The target is the bacterial sulfur reduction protein DsrE, or possibly one domain of it, with this sequence: MELTMIICQNVPEVIWNAFRLANMMLEEMDDVSIFLNGPSVKYQDLDSEQFPLNELAKIFTLSEGRLFA

Our starting design is a nanobody: QVQLQESGGGLVQAGGSLRLSCTTSGFTSGVLNYSWFRQAPGEEREFVGEIRVLKDSTRYADSVKGRFTISRDNAKNTFYLQMNSLKTEDTAVYYCARGITVRRSDSAEDYDPWGQGTQVTVSS

The predicted pose of the binder on its target:
Amino acid sequence: MELTMIICQNVPEVIWNAFRLANMMLEEMDDVSIFLNGPSVKYQDLDSEQFPLNELAKIFTLSEGRLFA
Amino acid sequence: QVQLQESGGGLVQAGGSLRLSCTTSGFTSGVLNYSWFRQAPGEEREFVGEIRVLKDSTRYADSVKGRFTISRDNAKNTFYLQMNSLKTEDTAVYYCARGITVRRSDSAEDYDPWGQGTQVTVSS
Repeated sequence: MELTMIICQNVPEVIWNAFRLANMMLEEMDDVSIFLNGPSVKYQDLDSEQFPLNELAKIFTLSEGRLFA
Repeated sequence: QVQLQESGGGLVQAGGSLRLSCTTSGFTSGVLNYSWFRQAPGEEREFVGEIRVLKDSTRYADSVKGRFTISRDNAKNTFYLQMNSLKTEDTAVYYCARGITVRRSDSAEDYDPWGQGTQVTVSS
């Protein structure tokens, strides 16, 4: 089974929830991919203690998730 | 860095009950899962059970299923291992540990960090 998520928005909480969902789906799916589209490619600039986007992306790739821009 | 601290171990008679706590502190990812393991003298660490934080679901080793229950108190950053109907075979040091990925694993190699452990001794 395979899932691809496309993230288009540059809102920290929206990206944060999408990354959490993607990590949760890796528990169920064989393959999960995230495609960062448009302004979301700069998600690292939005990283914060409240929205730890960089850590979630790291966990996602360590868990064999694929992250594309 | 996340840190884990177990508590609640002690001496209990067979058939009794005991509740262990694992308190987490520091930065957590919010997606990595936590497990209880145990280790008897001369043995390797054995998987006991896991709580999945996003799904709020649990799973258990066959040897403890039906007797042990894991629960979570989100407000206290604590999860618990409730141990009922204890047997002398349950005597061990109990550890909580965090998975290094979101993938499910019963293997101690896939967990970091670990707590320091709490001794549970079940007398006959």

Every structure and every change in binding here comes from computation, and none has been measured. Residues are numbered sequentially along each chain, without an antibody numbering scheme.

The nanobody sets all three binding loops against a mostly helical surface. In CDR1, Val31 rests on the target's Arg20, Asn23, Leu56 and Ile59, Leu32 on its Ile59, and Phe27 on its Glu49, while Asn33 hydrogen-bonds to its Glu27. In CDR2, Arg52 and Lys55 form salt bridges with target Glu27 and Glu28 respectively, and Leu54 lies against target Arg20 and Met24. In CDR3, Thr101 meets target Leu62 and Ser63, Val102 sits against target Asn23, Leu26 and Glu27, and Arg103 hydrogen-bonds to the target's backbone and pairs with its Glu64.

Could V102Y boost the binder's affinity for the target? No, it is predicted to reduce binding sharply. Besides fitting against the target's helix, Val102 makes a backbone hydrogen bond to target Ser63. With tyrosine there, the candidate has no reliable placement on the target. The large ring probably needs more room than this spot offers, and we stay with the starting design.

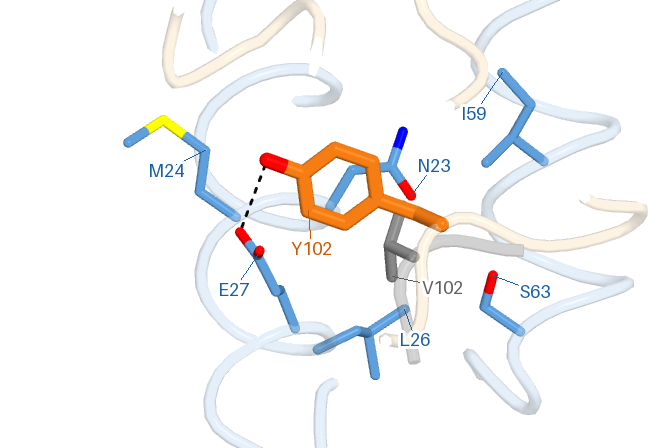
V102Y is shown with the old side chain in gray, the new one in orange, and target residues including Asn23, Leu26 and Glu27 in blue. The close-ups each come from a single predicted structure, whose polar contacts are dashed; the description keeps to bonds found in a majority of the models.

Is K55L likely to make the binder stickier? Yes, it is predicted to be stickier. In CDR2, Lys55 lies against target Met24 and Glu28 and pairs with the latter's charge. Leucine gives up that salt bridge and rests on target Met24 and Glu27. An exposed salt bridge often earns little because water competes for both charges, so a nonpolar partner for the methionine may be worth more. This candidate becomes the running best.

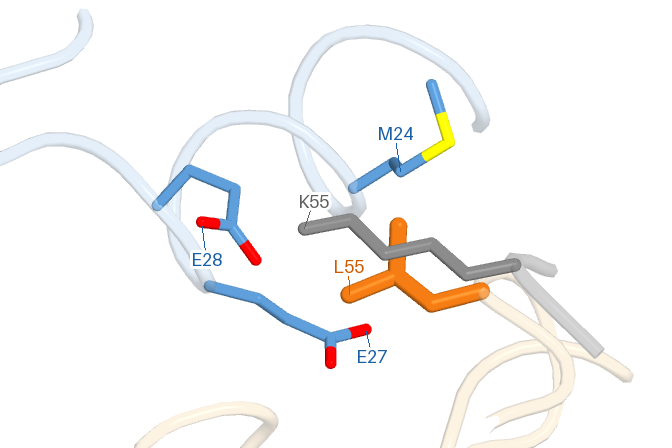
K55L is shown beside target Met24, Glu27 and Glu28.

What happens to affinity when V31I is introduced? Predicted affinity holds about steady. In the running best, the binder's Val31 touches target Asn23, Leu56 and Ile59, and isoleucine touches the same residues. The extra carbon seems to fit without adding anything useful, so valine stays.

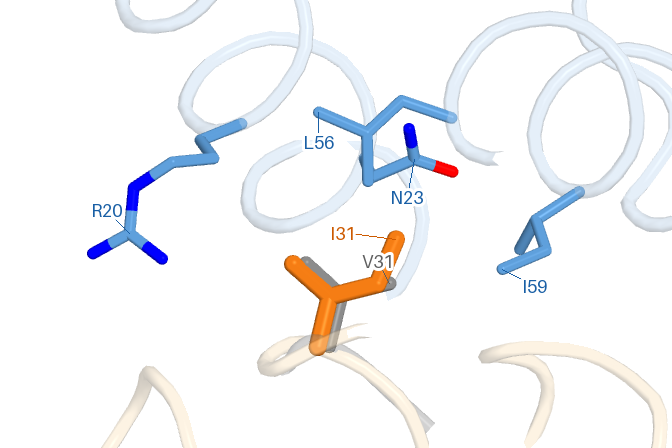
V31I is shown among target Arg20, Asn23, Leu56 and Ile59.

Does a candidate with V31D, R52N, L55K and R103H lose affinity? Yes, the predicted loss is large. Aspartate at binder position 31 abandons target Leu56 and Ile59 and only grazes Asn23. The binder's Asn52 scarcely reaches target Glu27, and its His103 keeps target Ser63 but loses the salt bridge to Glu64. Binder Leu54 also leaves target Arg20. New salt bridges, from binder Lys55 to target Glu27 and Glu28 and from binder Arg98 to target Glu55, apparently cannot compensate. A charge beside a nonpolar patch is a plausible culprit, but we cannot separate these swaps, and none is kept.

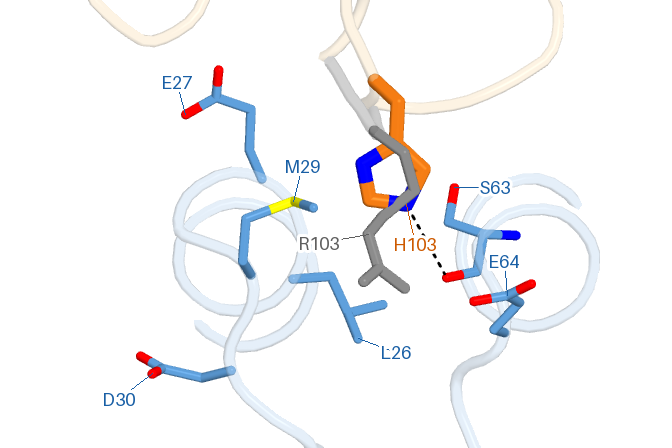
R103H is shown with target Leu26, Met29, Asp30, Ser63 and Glu64.

Does V31L strengthen binding? No, modelled binding gets far weaker. Where Val31 nestles against target Asn23, Leu56 and Ile59, the leucine candidate yields no trustworthy arrangement to inspect. Recall that isoleucine, of the same size, is tolerated. Valine and isoleucine both branch next to the backbone, while leucine branches one carbon farther out, so shape is the likely issue. Valine stays again.

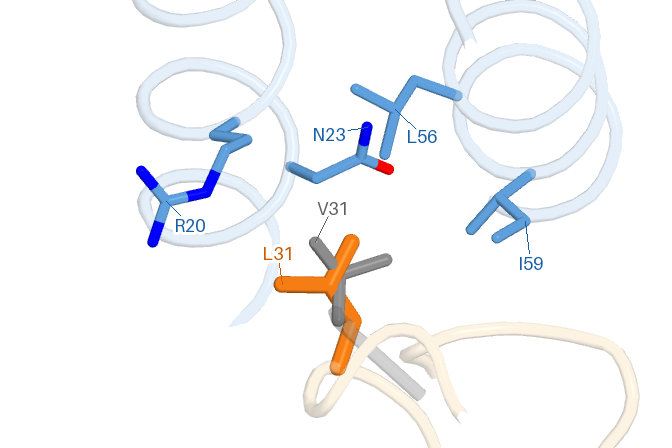
V31L is shown among target Arg20, Asn23, Leu56 and Ile59.

With L32I, V102T, R103Y and R104K, does the binder hold on as well as before? No, it is expected to hold far less well. In the running best, Leu32 covers target Ile59, Val102 fits against the target's helix, and Arg103 and Arg104 pair with target Glu64 and Glu28 respectively. The candidate cannot be placed with confidence, so its contacts offer no explanation. Disturbing neighboring CDR3 residues together may be costly, and we drop the whole set.

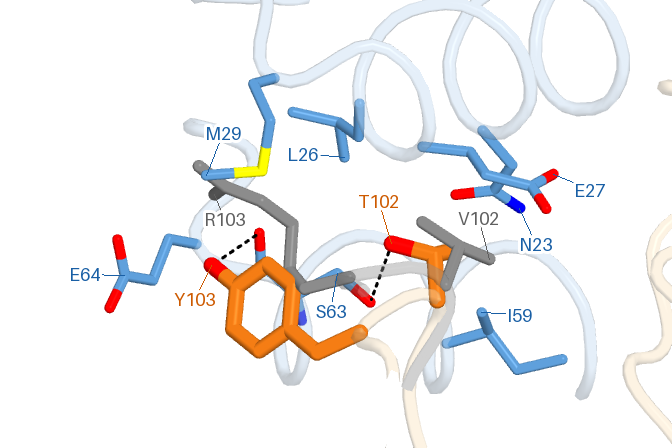
V102T and R103Y are shown near target Asn23, Leu26, Glu27, Ser63 and Glu64.

Could F27P, S29M, R52K and R104G together boost binding? No, they are predicted to reduce it greatly. The binder's new Met29 settles against target Glu55, but Pro27 loses the phenylalanine's contacts with target Pro52 and Glu55. Binder Lys52 only brushes target Glu27, Gly104 cannot pair with target Glu28, and Arg103 loses its bridge to target Glu64. Binder Leu54 also slips off target Arg20. The combined losses probably outweigh the gain, and the running best is unchanged.

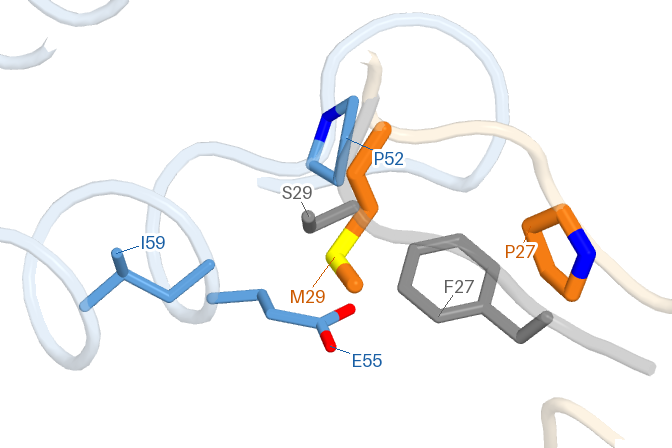
S29M and F27P are shown beside target Pro52, Glu55 and Ile59.

Is R52S likely to make the binder stickier? No, predicted binding is about the same. The binder's Arg52 leans on target Glu27 and forms a salt bridge with it, whereas serine offers a hydrogen bond. Binder Leu54 meanwhile loses touch with target Arg20. It seems a small hydroxyl group can serve this glutamate about as well as a long, charged side chain. With nothing gained, the running best keeps arginine.

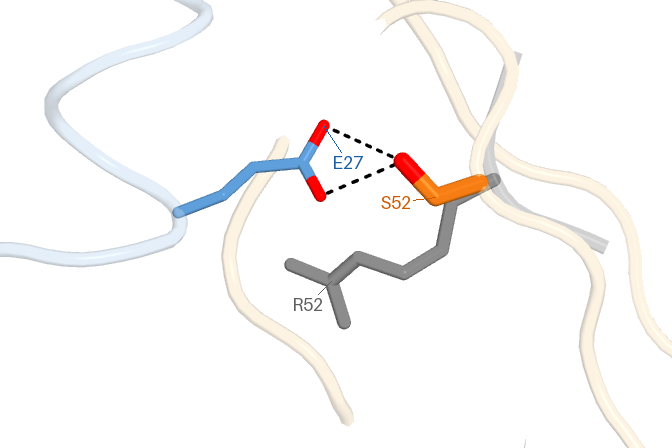
R52S is shown next to target Glu27.

What happens to affinity when we introduce L55D? Computed affinity falls. The binder's Leu55 rests on target Met24 and Glu27, but aspartate finds no lasting contact, and neighboring Leu54 comes away from target Arg20. A negative charge is probably a poor partner for methionine and is likely repelled by the target's Glu27 and Glu28. We keep leucine.

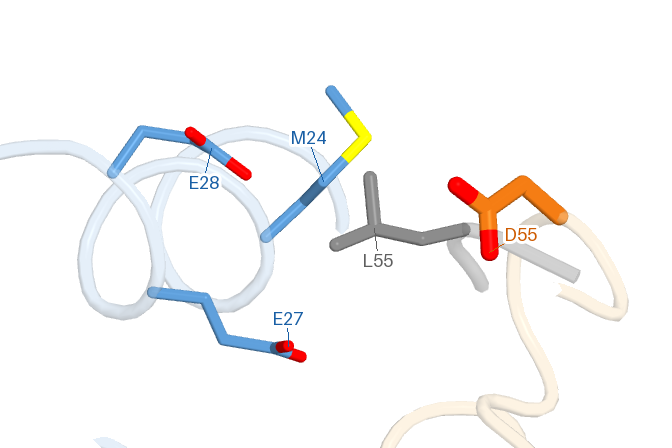
L55D is shown beside target Met24, Glu27 and Glu28.

Does a candidate with L32Y, R52S, T101H and R104P lose affinity? No, it is predicted to gain affinity. Binder Tyr32 keeps leucine's contact with target Ile59 and also reaches target Glu55, lying against it and forming a hydrogen bond. Binder Ser52 hydrogen-bonds to target Glu27, and His101 covers target Leu62 and Ser63 as threonine does. Binder Pro104 trades a salt bridge with target Glu28 for close contact with target Glu27 and Met29.

The surroundings shift too. Binder Leu54 gains target Asn23 as Val31 and Val102 lose it, Arg103 gains target Met29, and Phe27 leaves target Pro52. The binder's Glu50 now sits near the like charge of target Glu27. Since R52S alone makes little difference, the benefit probably comes from the other swaps or from the combination. All four enter the running best.

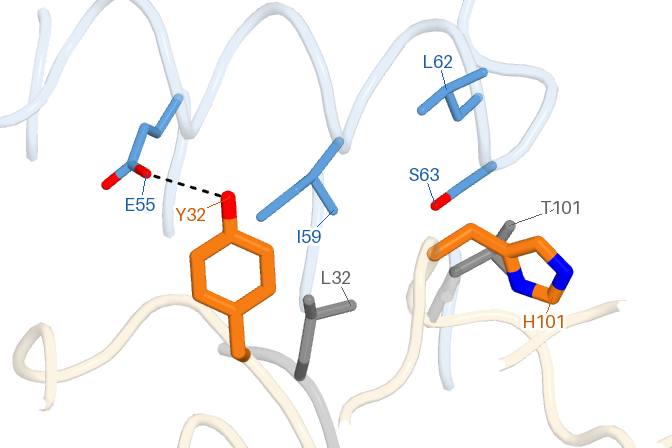
T101H and L32Y are shown with target Glu55, Ile59, Leu62 and Ser63.

Does S52K strengthen binding? No, modelled binding gets weaker. You might expect lysine to pair with target Glu27, but it hardly reaches that residue, and serine's hydrogen bond is gone. Binder Pro104 also loses target Glu27, although Val102 picks up target Ile59. Arginine and serine both engage the glutamate from here, which suggests that making the contact matters more than carrying the opposite charge. Serine stays.

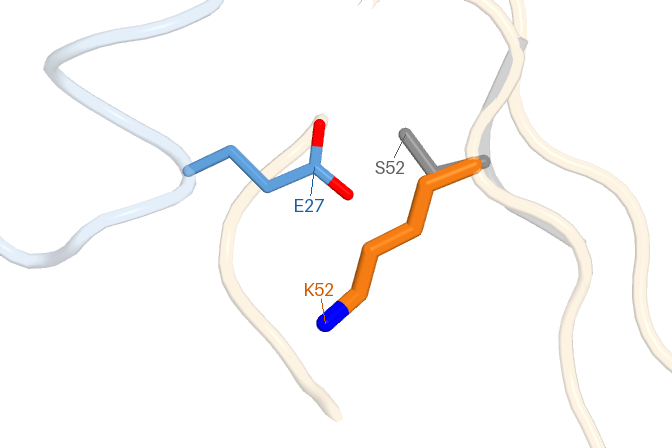
S52K is shown next to target Glu27.

With V31S, Y32S, L54K and L55T, does the binder still hold on as well? No, its predicted hold is much poorer. In the running best, Val31 and Tyr32 together cover target Glu55, Leu56 and Ile59, while Leu54 and Leu55 lie along the target helix from Arg20 to Glu28. No dependable binding position emerges for the candidate. The replacements are all more polar and presumably bury less nonpolar surface, though we cannot apportion the blame. None is carried forward.

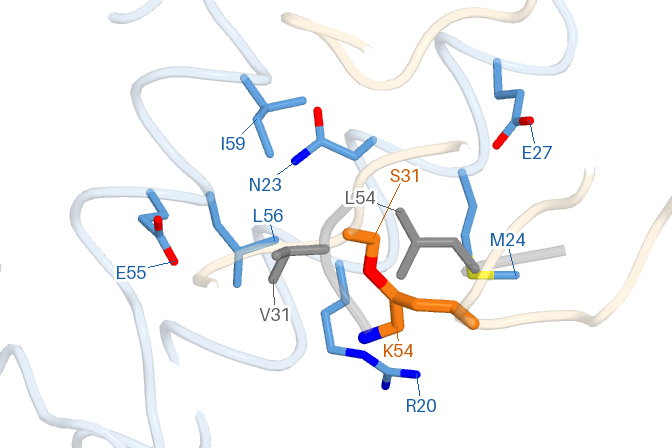
L54K and V31S are laid onto the earlier design's pose, near target Arg20, Asn23, Met24, Leu56 and Ile59.

Could V102Q boost affinity? No, the prediction is a steep drop. Glutamine keeps valine's backbone hydrogen bond to target Ser63 and its contact with target Glu27. It also presses against the target's Asn23, Ile59 and Ser63, but loses Leu26. Notice that touching more residues need not help. The amide may be shielded from water without finding a hydrogen-bond partner, and together with the tyrosine result, this points to a site suited to something small and nonpolar. We keep valine.

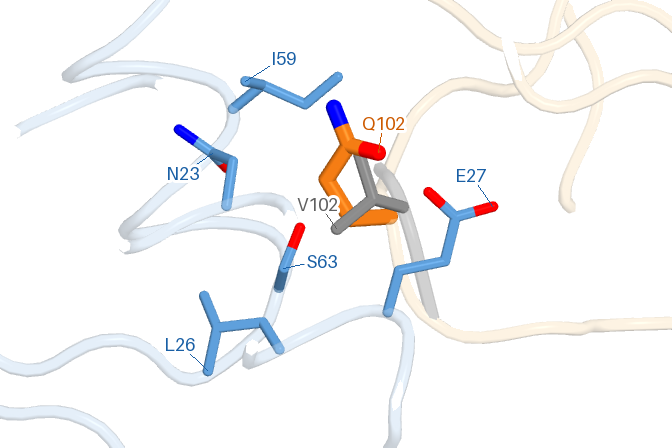
V102Q is shown among target Asn23, Leu26, Glu27, Ile59 and Ser63.

Are G30A, N33S, S52Y and I100T likely to make the binder stickier? No, it is predicted to be far less sticky. The binder's Gly30 has no stable contact and its Ile100 only skims target Ile59 and Leu62, but Asn33 and Ser52 both hydrogen-bond to target Glu27. Shortening one partner and enlarging the other could spoil that arrangement. This remains a guess because the candidate's placement is uncertain, and the swaps are set aside.

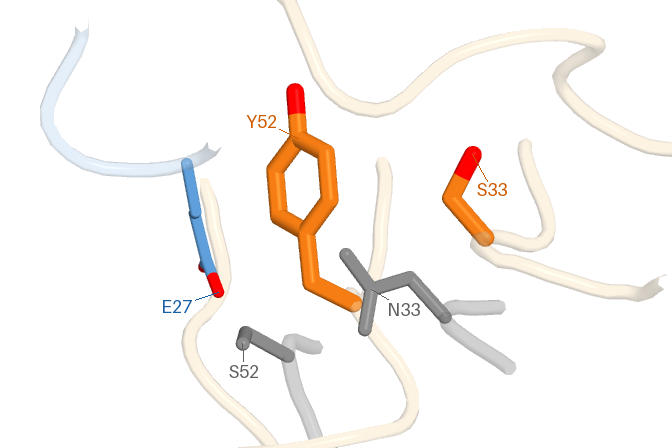
S52Y and N33S are shown around target Glu27.

What happens to affinity when R103Y is introduced alone? Predicted affinity falls a long way. The binder's Arg103 hydrogen-bonds to the backbone of target Leu26, Asp30 and Ser63, lies against target Met29, and forms salt bridges with target Asp31 and Glu64. With tyrosine, no convincing complex is modelled. Arginine carries a positive charge and donates hydrogen bonds in several directions, which tyrosine's lone hydroxyl probably cannot replace. Arginine stays.

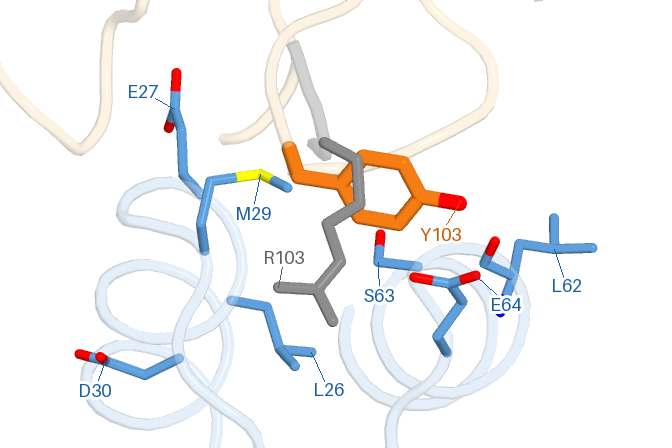
R103Y is laid onto the earlier design's pose, near target Leu26, Met29, Asp30, Ser63 and Glu64.

Does the L54Y candidate lose affinity? No, it gains predicted affinity. In CDR2, Leu54 touches target Arg20, Asn23 and Met24. Tyrosine keeps them all and extends to target Leu56, although binder Leu55 gives up target Met24. The broad ring probably helps by spanning both helical stretches of the site. This swap joins the running best.

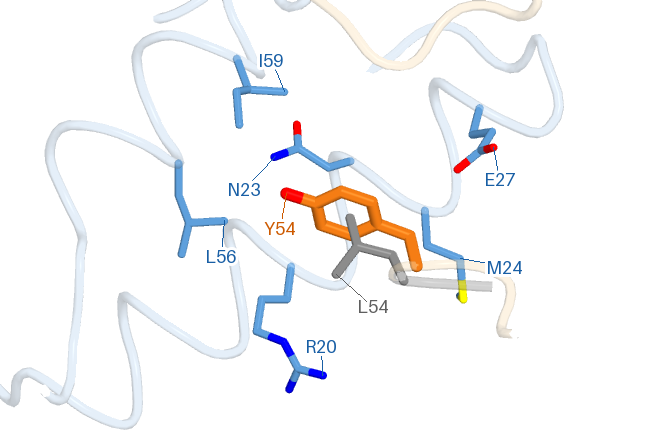
L54Y is shown with target Arg20, Asn23, Met24 and Leu56.

Does H101L strengthen binding? No, it is expected to weaken it. The binder's His101 covers target Leu62 and Ser63, while leucine keeps only Leu62. Elsewhere, binder Val53 gains a backbone hydrogen bond to target Arg20, Tyr54 a hydrogen bond to target Asn23, and Val102 a contact with target Ile59, so the contacts do not fully explain the decline. Threonine and histidine both reach the target's serine, and a polar group may suit it better. Histidine stays.

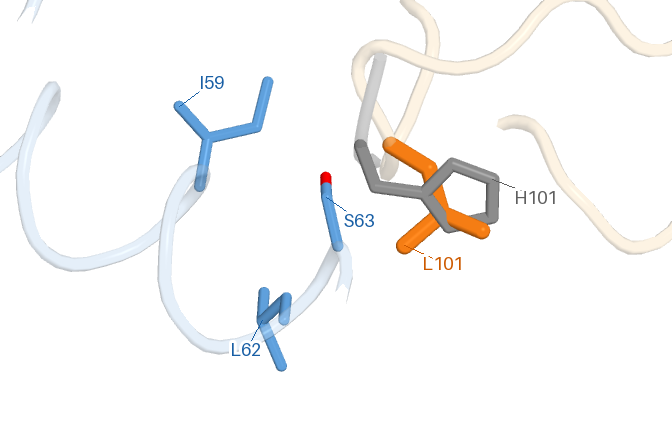
H101L is shown beside target Ile59, Leu62 and Ser63.

The best design overall carries L32Y, R52S, L54Y, K55L, T101H and R104P. It is predicted to bind far better than the start, and its interface is modelled with confidence. Its sequence is: QVQLQESGGGLVQAGGSLRLSCTTSGFTSGVYNYSWFRQAPGEEREFVGEISVYLDSTRYADSVKGRFTISRDNAKNTFYLQMNSLKTEDTAVYYCARGIHVRPSDSAEDYDPWGQGTQVTVSS

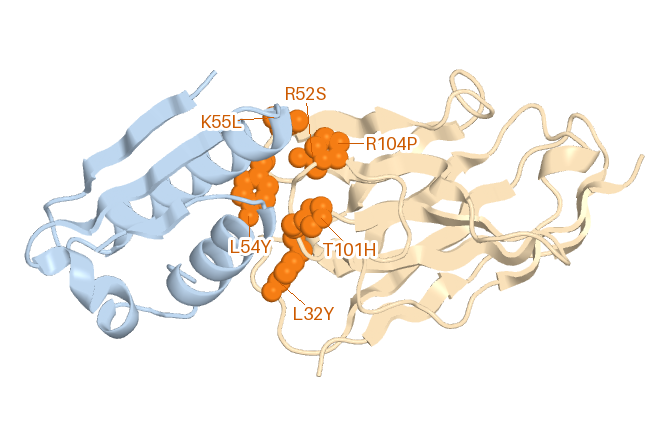
The final complex is shown with the target in pale blue, the binder in pale orange, and side chains that differ from the start as orange spheres.

So what does this target want from a binder? In CDR3, the predictions favor a small nonpolar valine at 102 against target Leu26, and arginine at 103 to engage the target's backbone and its Asp31 and Glu64. They prefer histidine to leucine at 101. Over the target's helices, they favor valine or isoleucine at binder position 31, an aromatic tyrosine at 54, and leucine over lysine or aspartate at 55. Target Glu27 appears well served by hydrogen bonds from binder Asn33 and Ser52. Binder Tyr32 and Pro104 belong to a favorable combination, though neither is tested alone.

The predictions argue against tyrosine or glutamine at binder position 102, tyrosine at 103, leucine at 31, lysine at 52, and replacing the nonpolar contacts of CDR1 and CDR2 wholesale with polar side chains. Although the site is rich in acidic residues, they favor positive charge most clearly at binder position 103, and elsewhere a close fit seems to count for more.